Side-chain swaps in an antibody Fv against a helicase associated domain

The starting design is an antibody Fv that sits against two helix ends of its target and the loops that follow them. The target is a helicase associated domain-containing protein from Streptomycetaceae, possibly just one domain of it. All structures and binding outcomes here are computed, and none has been measured.

Target: MQPLQAPSPTPAAGRAAKGPSKASQAFQRGLAALTQYIAREGHHRVPRSHTEQITVEGEVTPVRLGVFMSNTKQRRDKLGDPQRAALRELGIEWA

Starting design: VH: EVQLVQSGGDLVQPGGSLRLSCAVSGFTFSSGWMTWVRQAPGRGLEWVSLISGSGIIMYADSVKGRFTISRDNSKNTLYLQMNSLRVEDTAVYYCARLIRTMRIGNYFDYWGQGTLVTVSS VL: DIQMTQSPSALSASVGDRVTITCQASQDIESYLNWYQQKPGKAPKLLIYDATTLQTGVPSRFSGGGSGTDFTFTISSLQPEDIATYYCHQSFNLRSTFGQGTKVELK

Co-folded model of the target and the binder:
């Protein structure tokens, strides 16, 4: 029996299915970009205009990390526990 | 009670290798950040490397490519694999717990007792 | 890298004296500065973090101050057990750097 995964589209409709939602995928890409940034720069003070290049399935993918940080902070009350824990692990204590 | 107990120091020749260990108890190791700091005889403190619970690893430029930090969470143990050792790597090596917060930055609140690595022909 | 310059490199003082050590950063590090005490043959011990906050169990005669690039560490009344070397540490970047140390001795 294969476990269910969140669907690729936005979960606003509450449709649980295979694969992560579009919002969940965006968060995971933001988290990966942030991890890479911290490992390179030694801090998490990301400029608002910064775009971080990460590799997703062998393809170089741009992530607007500055925007991700700003939006995630603004919407921090809507973070789930796993998202909050992942950010705190990286030293993002407002999460 | 937080305890960091170190082992693995030795006298080695230049070009040699050595693995240092730091056994940890008294806190949740698997999510903790850990660091290595060294002190050459009669000298000040020099940061060497760090590792987070989530896989962030960083090195000082002076050791990058020669040293590898790692952890084994099932054994609550931090390691430093030192390869291609040089005379200037001679130092007491300390492991420490790294506490990080966005308001107050990083600080090292608990330290191991130190272990001496001597690199000499 | 962020360079930390500590002053003086050594000092001698009498029991009861006020001791002040300074630390200057090569760039603005806000309040991300820590102070450690190291006694001979021992590991460093954290005394102060975030420039001014005393670690639990640290006597109140120890204090820290400053922000930006200029920081101070003060022992209000030196005790014999305060004989040690003191280090500042910037934590503005995860690539930590330390001052060269200040050795405090009794006269």

Numbering runs sequentially along each chain, and binder residues are marked VH or VL. In CDR-H1 and CDR-H2, VH Trp33, Gly53 and Ser54 hydrogen-bond to target Glu89, near one helix end. VH Ile56 rests against target Thr35, Ile38 and Ala39 of the other helix, and against Leu90, while VH Met58 covers target Gly42. In CDR-H3, VH Arg100 and Met102 lie along the target loop at Gly91 and Glu93. In CDR-L3, VL Phe92, Asn93 and Leu94 hydrogen-bond to target Arg45, Glu41 and Gly42, respectively.

Compare the VH T101N variant with the starting design: which is predicted to bind more tightly?

Prediction: The variant, by a wide margin. VH Thr101 in CDR-H3 only grazes target Glu93, and Asn does little more, brushing Gly91 and Glu93. The larger change is next door, where VH Met102 gains contact with target His44 and Gly91 and a main-chain hydrogen bond to Gly91. The benefit may therefore come from how the loop settles. T101N is carried forward.

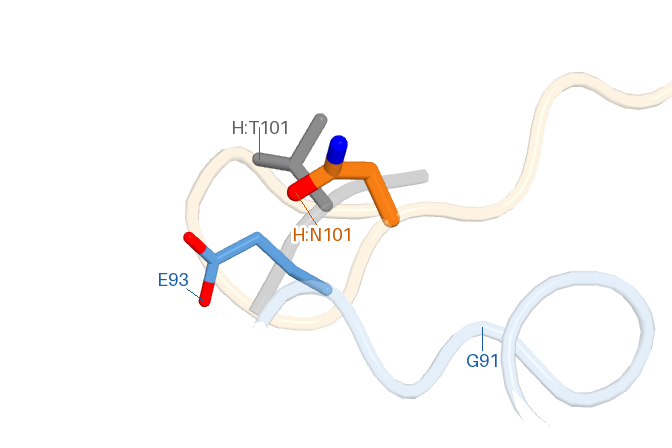
VH T101N near target Gly91 and Glu93, with the old side chain gray, the new one orange and target residues blue. Here and below, any dashes link polar atoms that lie close in one sampled model; a bond that most other predictions lack is treated as absent in the text.

Consider VH S52H. Is it expected to raise, lower or preserve binding?

Prediction: It lowers it sharply. VH Ser52 in CDR-H2 makes only glancing contact with target Glu89, and with His the complex has no reliable modelled arrangement. A ring probably needs more room than exists beside the residues that hold Glu89. Ser stays.

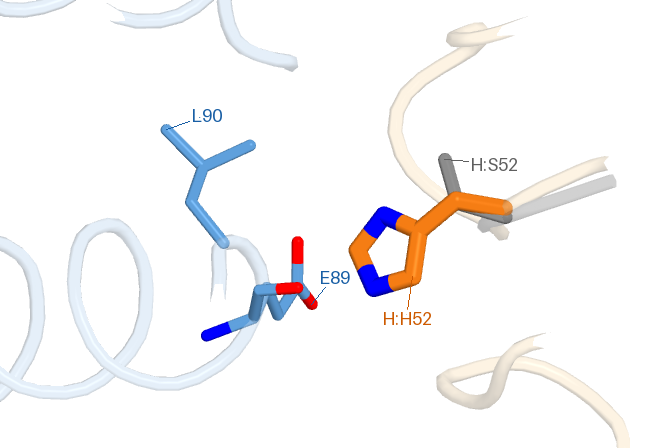
VH S52H with target Glu89 and Leu90.

If VH M58R were made, would you expect a stronger or weaker binder?

Prediction: Much weaker. In the best design so far, VH Met58 lies against target Ala39 and Gly42, and the Arg variant cannot be placed with confidence. Those small residues offer no charged partner, so burying Arg there is plausibly costly. The swap is dropped.

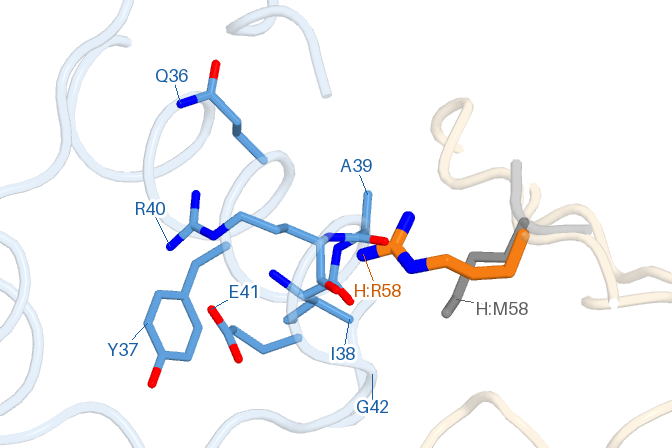
VH M58R laid onto the earlier design's pose, with target residues Gln36 through Gly42.

Set VH G53S beside the best design so far: which should bind more tightly?

Prediction: The best design so far, by a long way. VH Gly53 hydrogen-bonds to target Glu89 through its backbone, whereas the Ser variant finds no dependable binding position. Gly allows close approach and unusual backbone angles, and either may matter in this turn. Gly is kept.

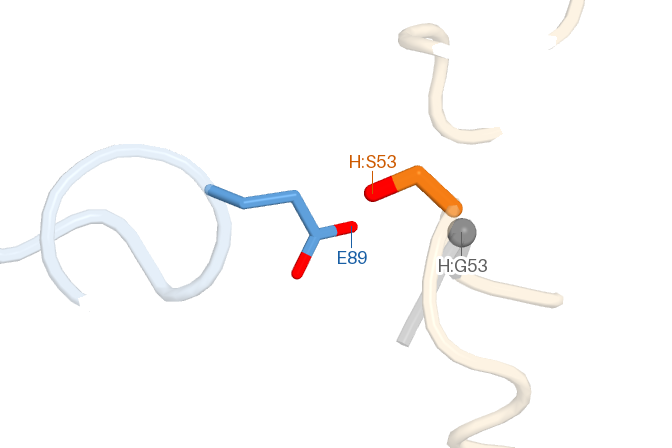
VH G53S laid onto the earlier design's pose, with target Glu89.

Take VH I56Y. Does predicted binding rise, fall or hold?

Prediction: It falls steeply. VH Ile56 fits against target Thr35, Ile38 and Ala39, a largely nonpolar helix face suited to a compact aliphatic group. With Tyr the placement becomes uncertain, perhaps because the long ring and its hydroxyl do not fit. Ile remains.

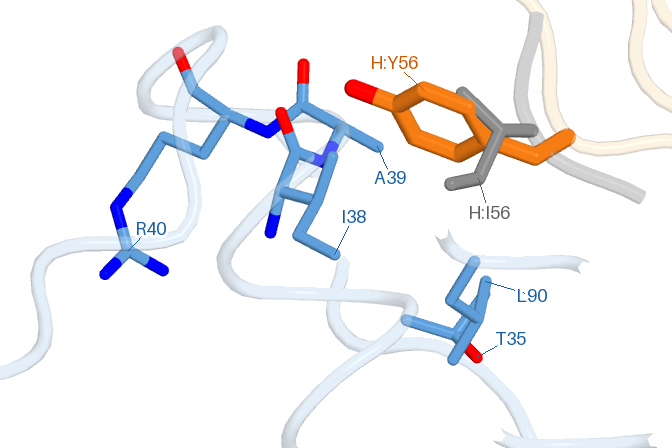
VH I56Y laid onto the earlier design's pose, with target Thr35, Ile38, Ala39, Arg40 and Leu90.

Would VH N106D make a stronger or weaker predicted binder?

Prediction: Stronger. Neither Asn nor Asp at this CDR-H3 position keeps a steady contact with the target, and a hydrogen bond from VH Arg100 to target His44 disappears. The contacts do not explain the gain, though the added negative charge might influence this Arg-bearing loop. N106D is carried forward.

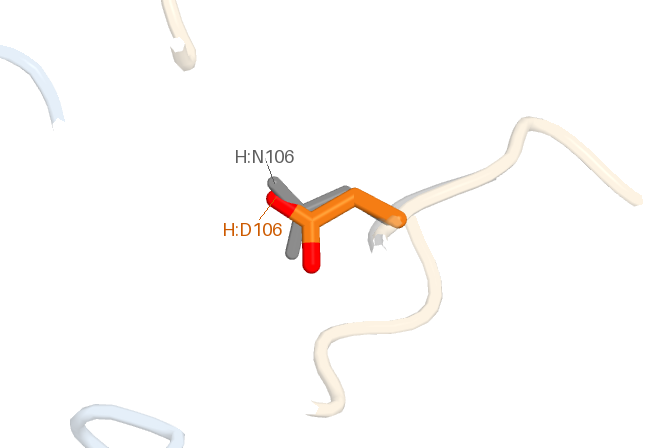
VH N106D, with no target residue close enough to be drawn.

Compare VH S52A with the best design so far: which is expected to bind more tightly?

Prediction: The S52A variant. Ala gives up the faint touch of VH Ser52 on target Glu89, and hydrogen bonds from VH Trp33, Gly53 and Ser54 to Glu89 drop out too, so the contacts cannot account for the improvement. Taken with the His result, it suggests that this position prefers a small side chain and needs no hydroxyl. S52A joins the design.

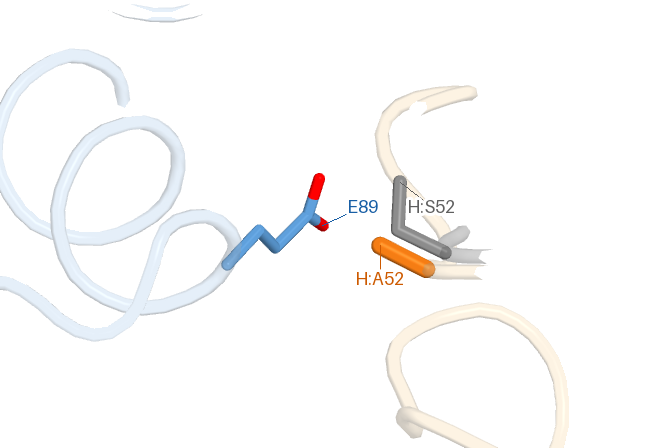
VH S52A with target Glu89.

Consider VH R100L. Should it raise, lower or preserve binding?

Prediction: It lowers it. VH Arg100 hydrogen-bonds to the backbone of target Leu90 and leans on Gly91. The Leu side chain cannot make that bond and only skims target His44, Leu90 and Gly91, while VH Met102 loses contact with target Glu93 and Trp94. In this setting the swap seems to loosen CDR-H3, and Arg is retained.

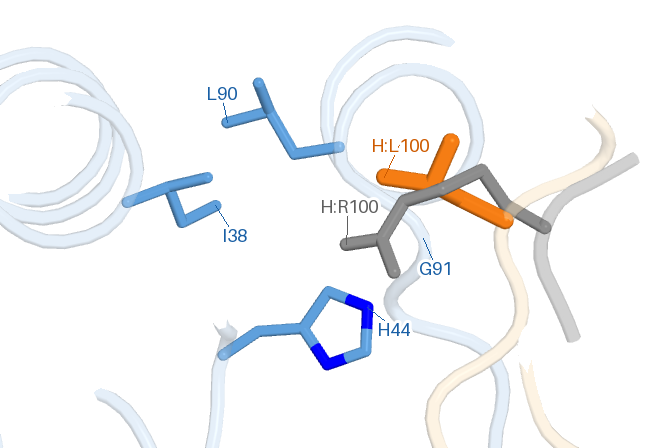
VH R100L with target Ile38, His44, Leu90 and Gly91.

If VH S31T were made, would you expect a stronger or weaker binder?

Prediction: Neither; it is comparable to before. VH Ser31 in CDR-H1 just reaches target Glu89, and Thr, with its extra methyl group, makes fuller contact. That addition apparently counts for little by itself, and the design keeps Ser.

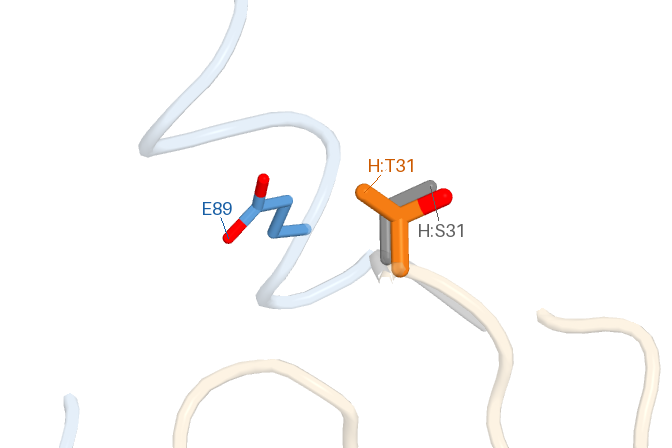
VH S31T with target Glu89.

Between VH R103P and the best design so far, which is predicted to bind more tightly?

Prediction: The best design so far, by a large margin. VH Arg103 has no steady target contact, whereas Pro rests on target Glu93, and VH Ser54 regains a backbone hydrogen bond to target Glu89. However, VH Met102 loses target Ile92 and Trp94. Pro restricts the backbone and may pull its neighbor out of place. The swap is set aside.

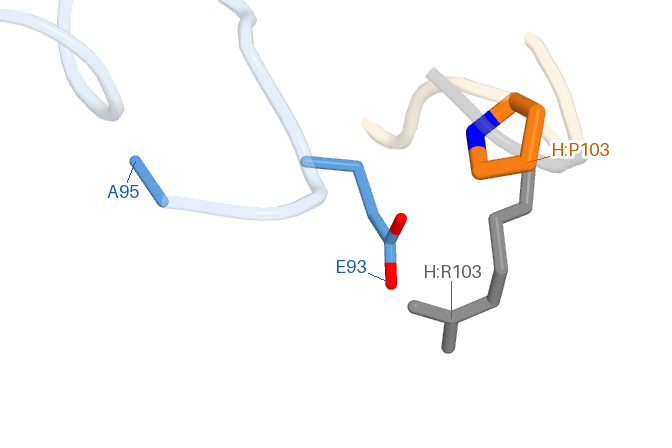
VH R103P with target Glu93 and Ala95.

Take VL N93H. Is it expected to raise, lower or preserve binding?

Prediction: It lowers it. VL Asn93 hydrogen-bonds to the backbone of target Glu41 and sits against Gly42. His trades both for contact with target His43. The small amide appears to match the exposed backbone of this turn better than a ring does, and Asn stays.

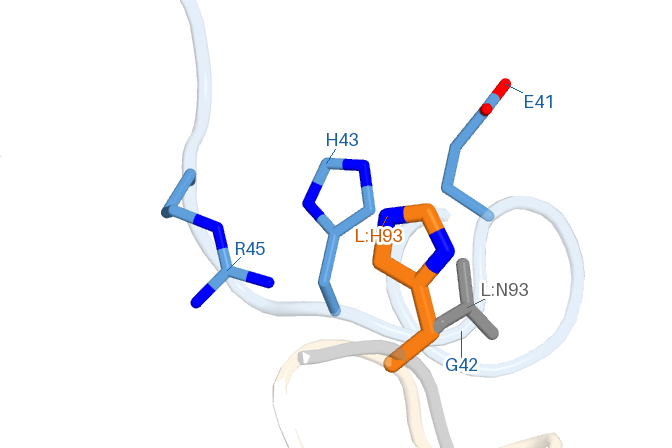
VL N93H with target Glu41, Gly42, His43 and Arg45.

Would VH M58S+M102R+R103L together with VL L94Y give a stronger or weaker predicted binder?

Prediction: Much weaker. Beforehand, VH Met58 and VL Leu94 both cover target Gly42, with Leu94 also bonded to it backbone to backbone. VH Met102 spans target His44, Ile92, Glu93 and Trp94, and VH Arg103 has no steady partner. The variant yields no trustworthy arrangement. Disturbing several nonpolar contacts at once is a plausible cause, but no single swap can be blamed, and none is kept.

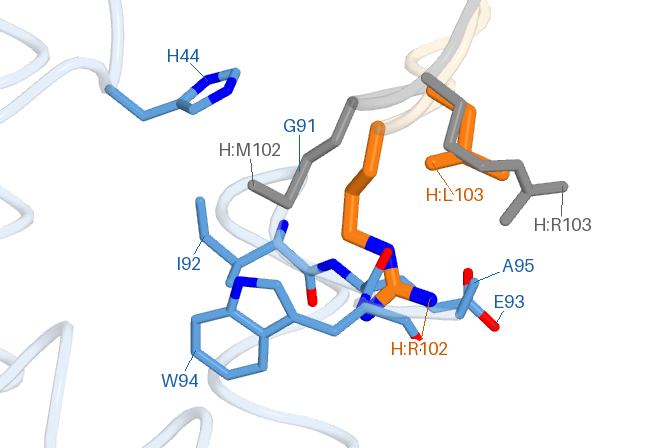
VH M102R+R103L laid onto the earlier design's pose, with target His44 and Gly91 through Ala95.

Compare VL N93Y with the best design so far: which should bind more tightly?

Prediction: The best design so far, by far. Tyr replaces the VL Asn93 amide that meets target Glu41 and Gly42, and the Fv no longer has a well-defined position on the target. The larger ring fares worse than His did, which suggests limited room. Asn again stays.

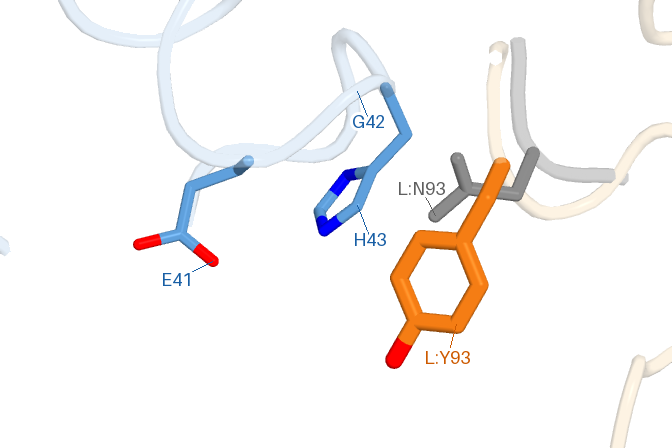
VL N93Y laid onto the earlier design's pose, with target Glu41, Gly42 and His43.

Consider VH M58L. Does predicted binding rise, fall or hold?

Prediction: It falls. VH Met58 now rests on target Gly42, while Leu contacts Ala39 instead. Both side chains are nonpolar, so shape is the likelier issue: the shorter, branched Leu may not reach over Gly42. Met is retained.

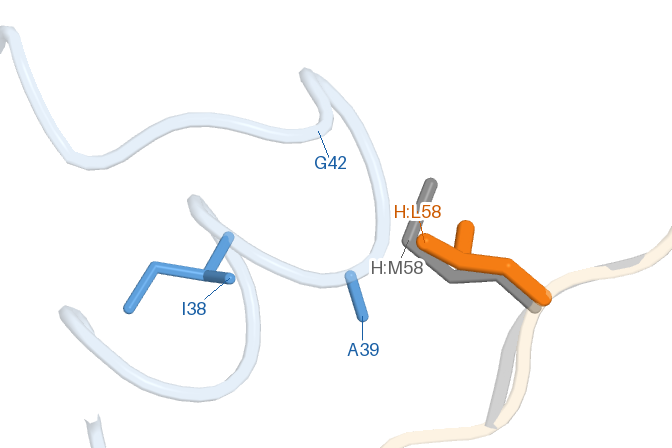
VH M58L with target Ile38, Ala39 and Gly42.

If VH S31T+M58F+R100L+N101V were made, would you expect a stronger or weaker binder?

Prediction: Stronger. VH Thr31 meets target Ala85, Arg88 and Glu89, where Ser only grazed Glu89. VH Phe58 keeps the Met contact with target Gly42 and adds Ile38 and Ala39. VH Leu100 gives up the Arg hydrogen bond to target Leu90 but lies against His44 and Gly91. VH Val101 reaches target Ala95, where Asn had no steady partner. Elsewhere, VH Trp33 gains contact with target Gly91, and VH Gly53 and Ser54 form main-chain hydrogen bonds with target Glu89, while VL Asn93 loses its bond to target Glu41.

Broader nonpolar coverage may explain the gain, but no one swap can take the credit. Alone, S31T is neutral and R100L is unfavorable, and the other two are untested singly. All four are carried forward.

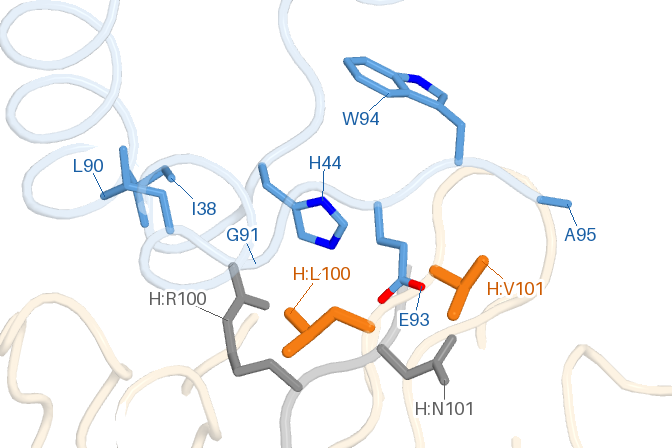
VH R100L+N101V with target Ile38, His44, Leu90, Gly91, Glu93, Trp94 and Ala95.

This step gives the best design overall, with a confidently modelled interface and predicted binding far better than at the start. It carries VH S31T+S52A+M58F+R100L+T101V+N106D, and VL is unchanged.

Final design: VH: EVQLVQSGGDLVQPGGSLRLSCAVSGFTFSTGWMTWVRQAPGRGLEWVSLIAGSGIIFYADSVKGRFTISRDNSKNTLYLQMNSLRVEDTAVYYCARLILVMRIGDYFDYWGQGTLVTVSS VL: DIQMTQSPSALSASVGDRVTITCQASQDIESYLNWYQQKPGKAPKLLIYDATTLQTGVPSRFSGGGSGTDFTFTISSLQPEDIATYYCHQSFNLRSTFGQGTKVELK

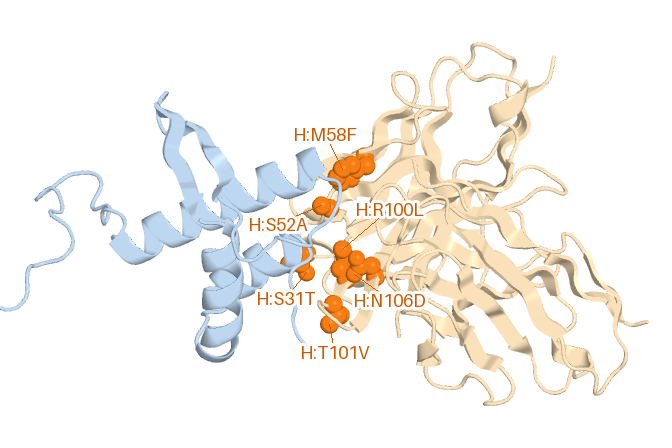
The whole final complex, with the target pale blue, the binder pale orange and side chains that differ from the start as orange spheres.

For this target, the predictions favor nonpolar cover combined with hydrogen bonds to exposed backbone. Target Glu89 is held by VH Trp33, Gly53 and Ser54, with Thr31 alongside, and small residues do best nearby: Ala at VH 52 and Gly at VH 53. The surface from target Thr35 to Gly42 suits compact Ile at VH 56 and a nonpolar side chain at VH 58 that reaches Gly42, such as Met or, in the final combination, Phe.

Target His44 and the loop from Gly91 to Ala95 take CDR-H3, where modelled gains and losses often track the contacts of VH Met102. VH Leu100 and Val101 are supported only as part of their combination. Asp is favored at VH 106 and hydrogen-bonds to target His44 in the final model. VL Phe92 and Leu94 hold target Arg45 and Gly42, and between them Asn is preferred at VL 93.

The predictions argue against rings at VH 52 and VL 93, Ser at VH 53, Tyr at VH 56, and Arg or Leu at VH 58. They also disfavor Pro at VH 103, even though the Arg kept there ends up near the like charge of target Lys73.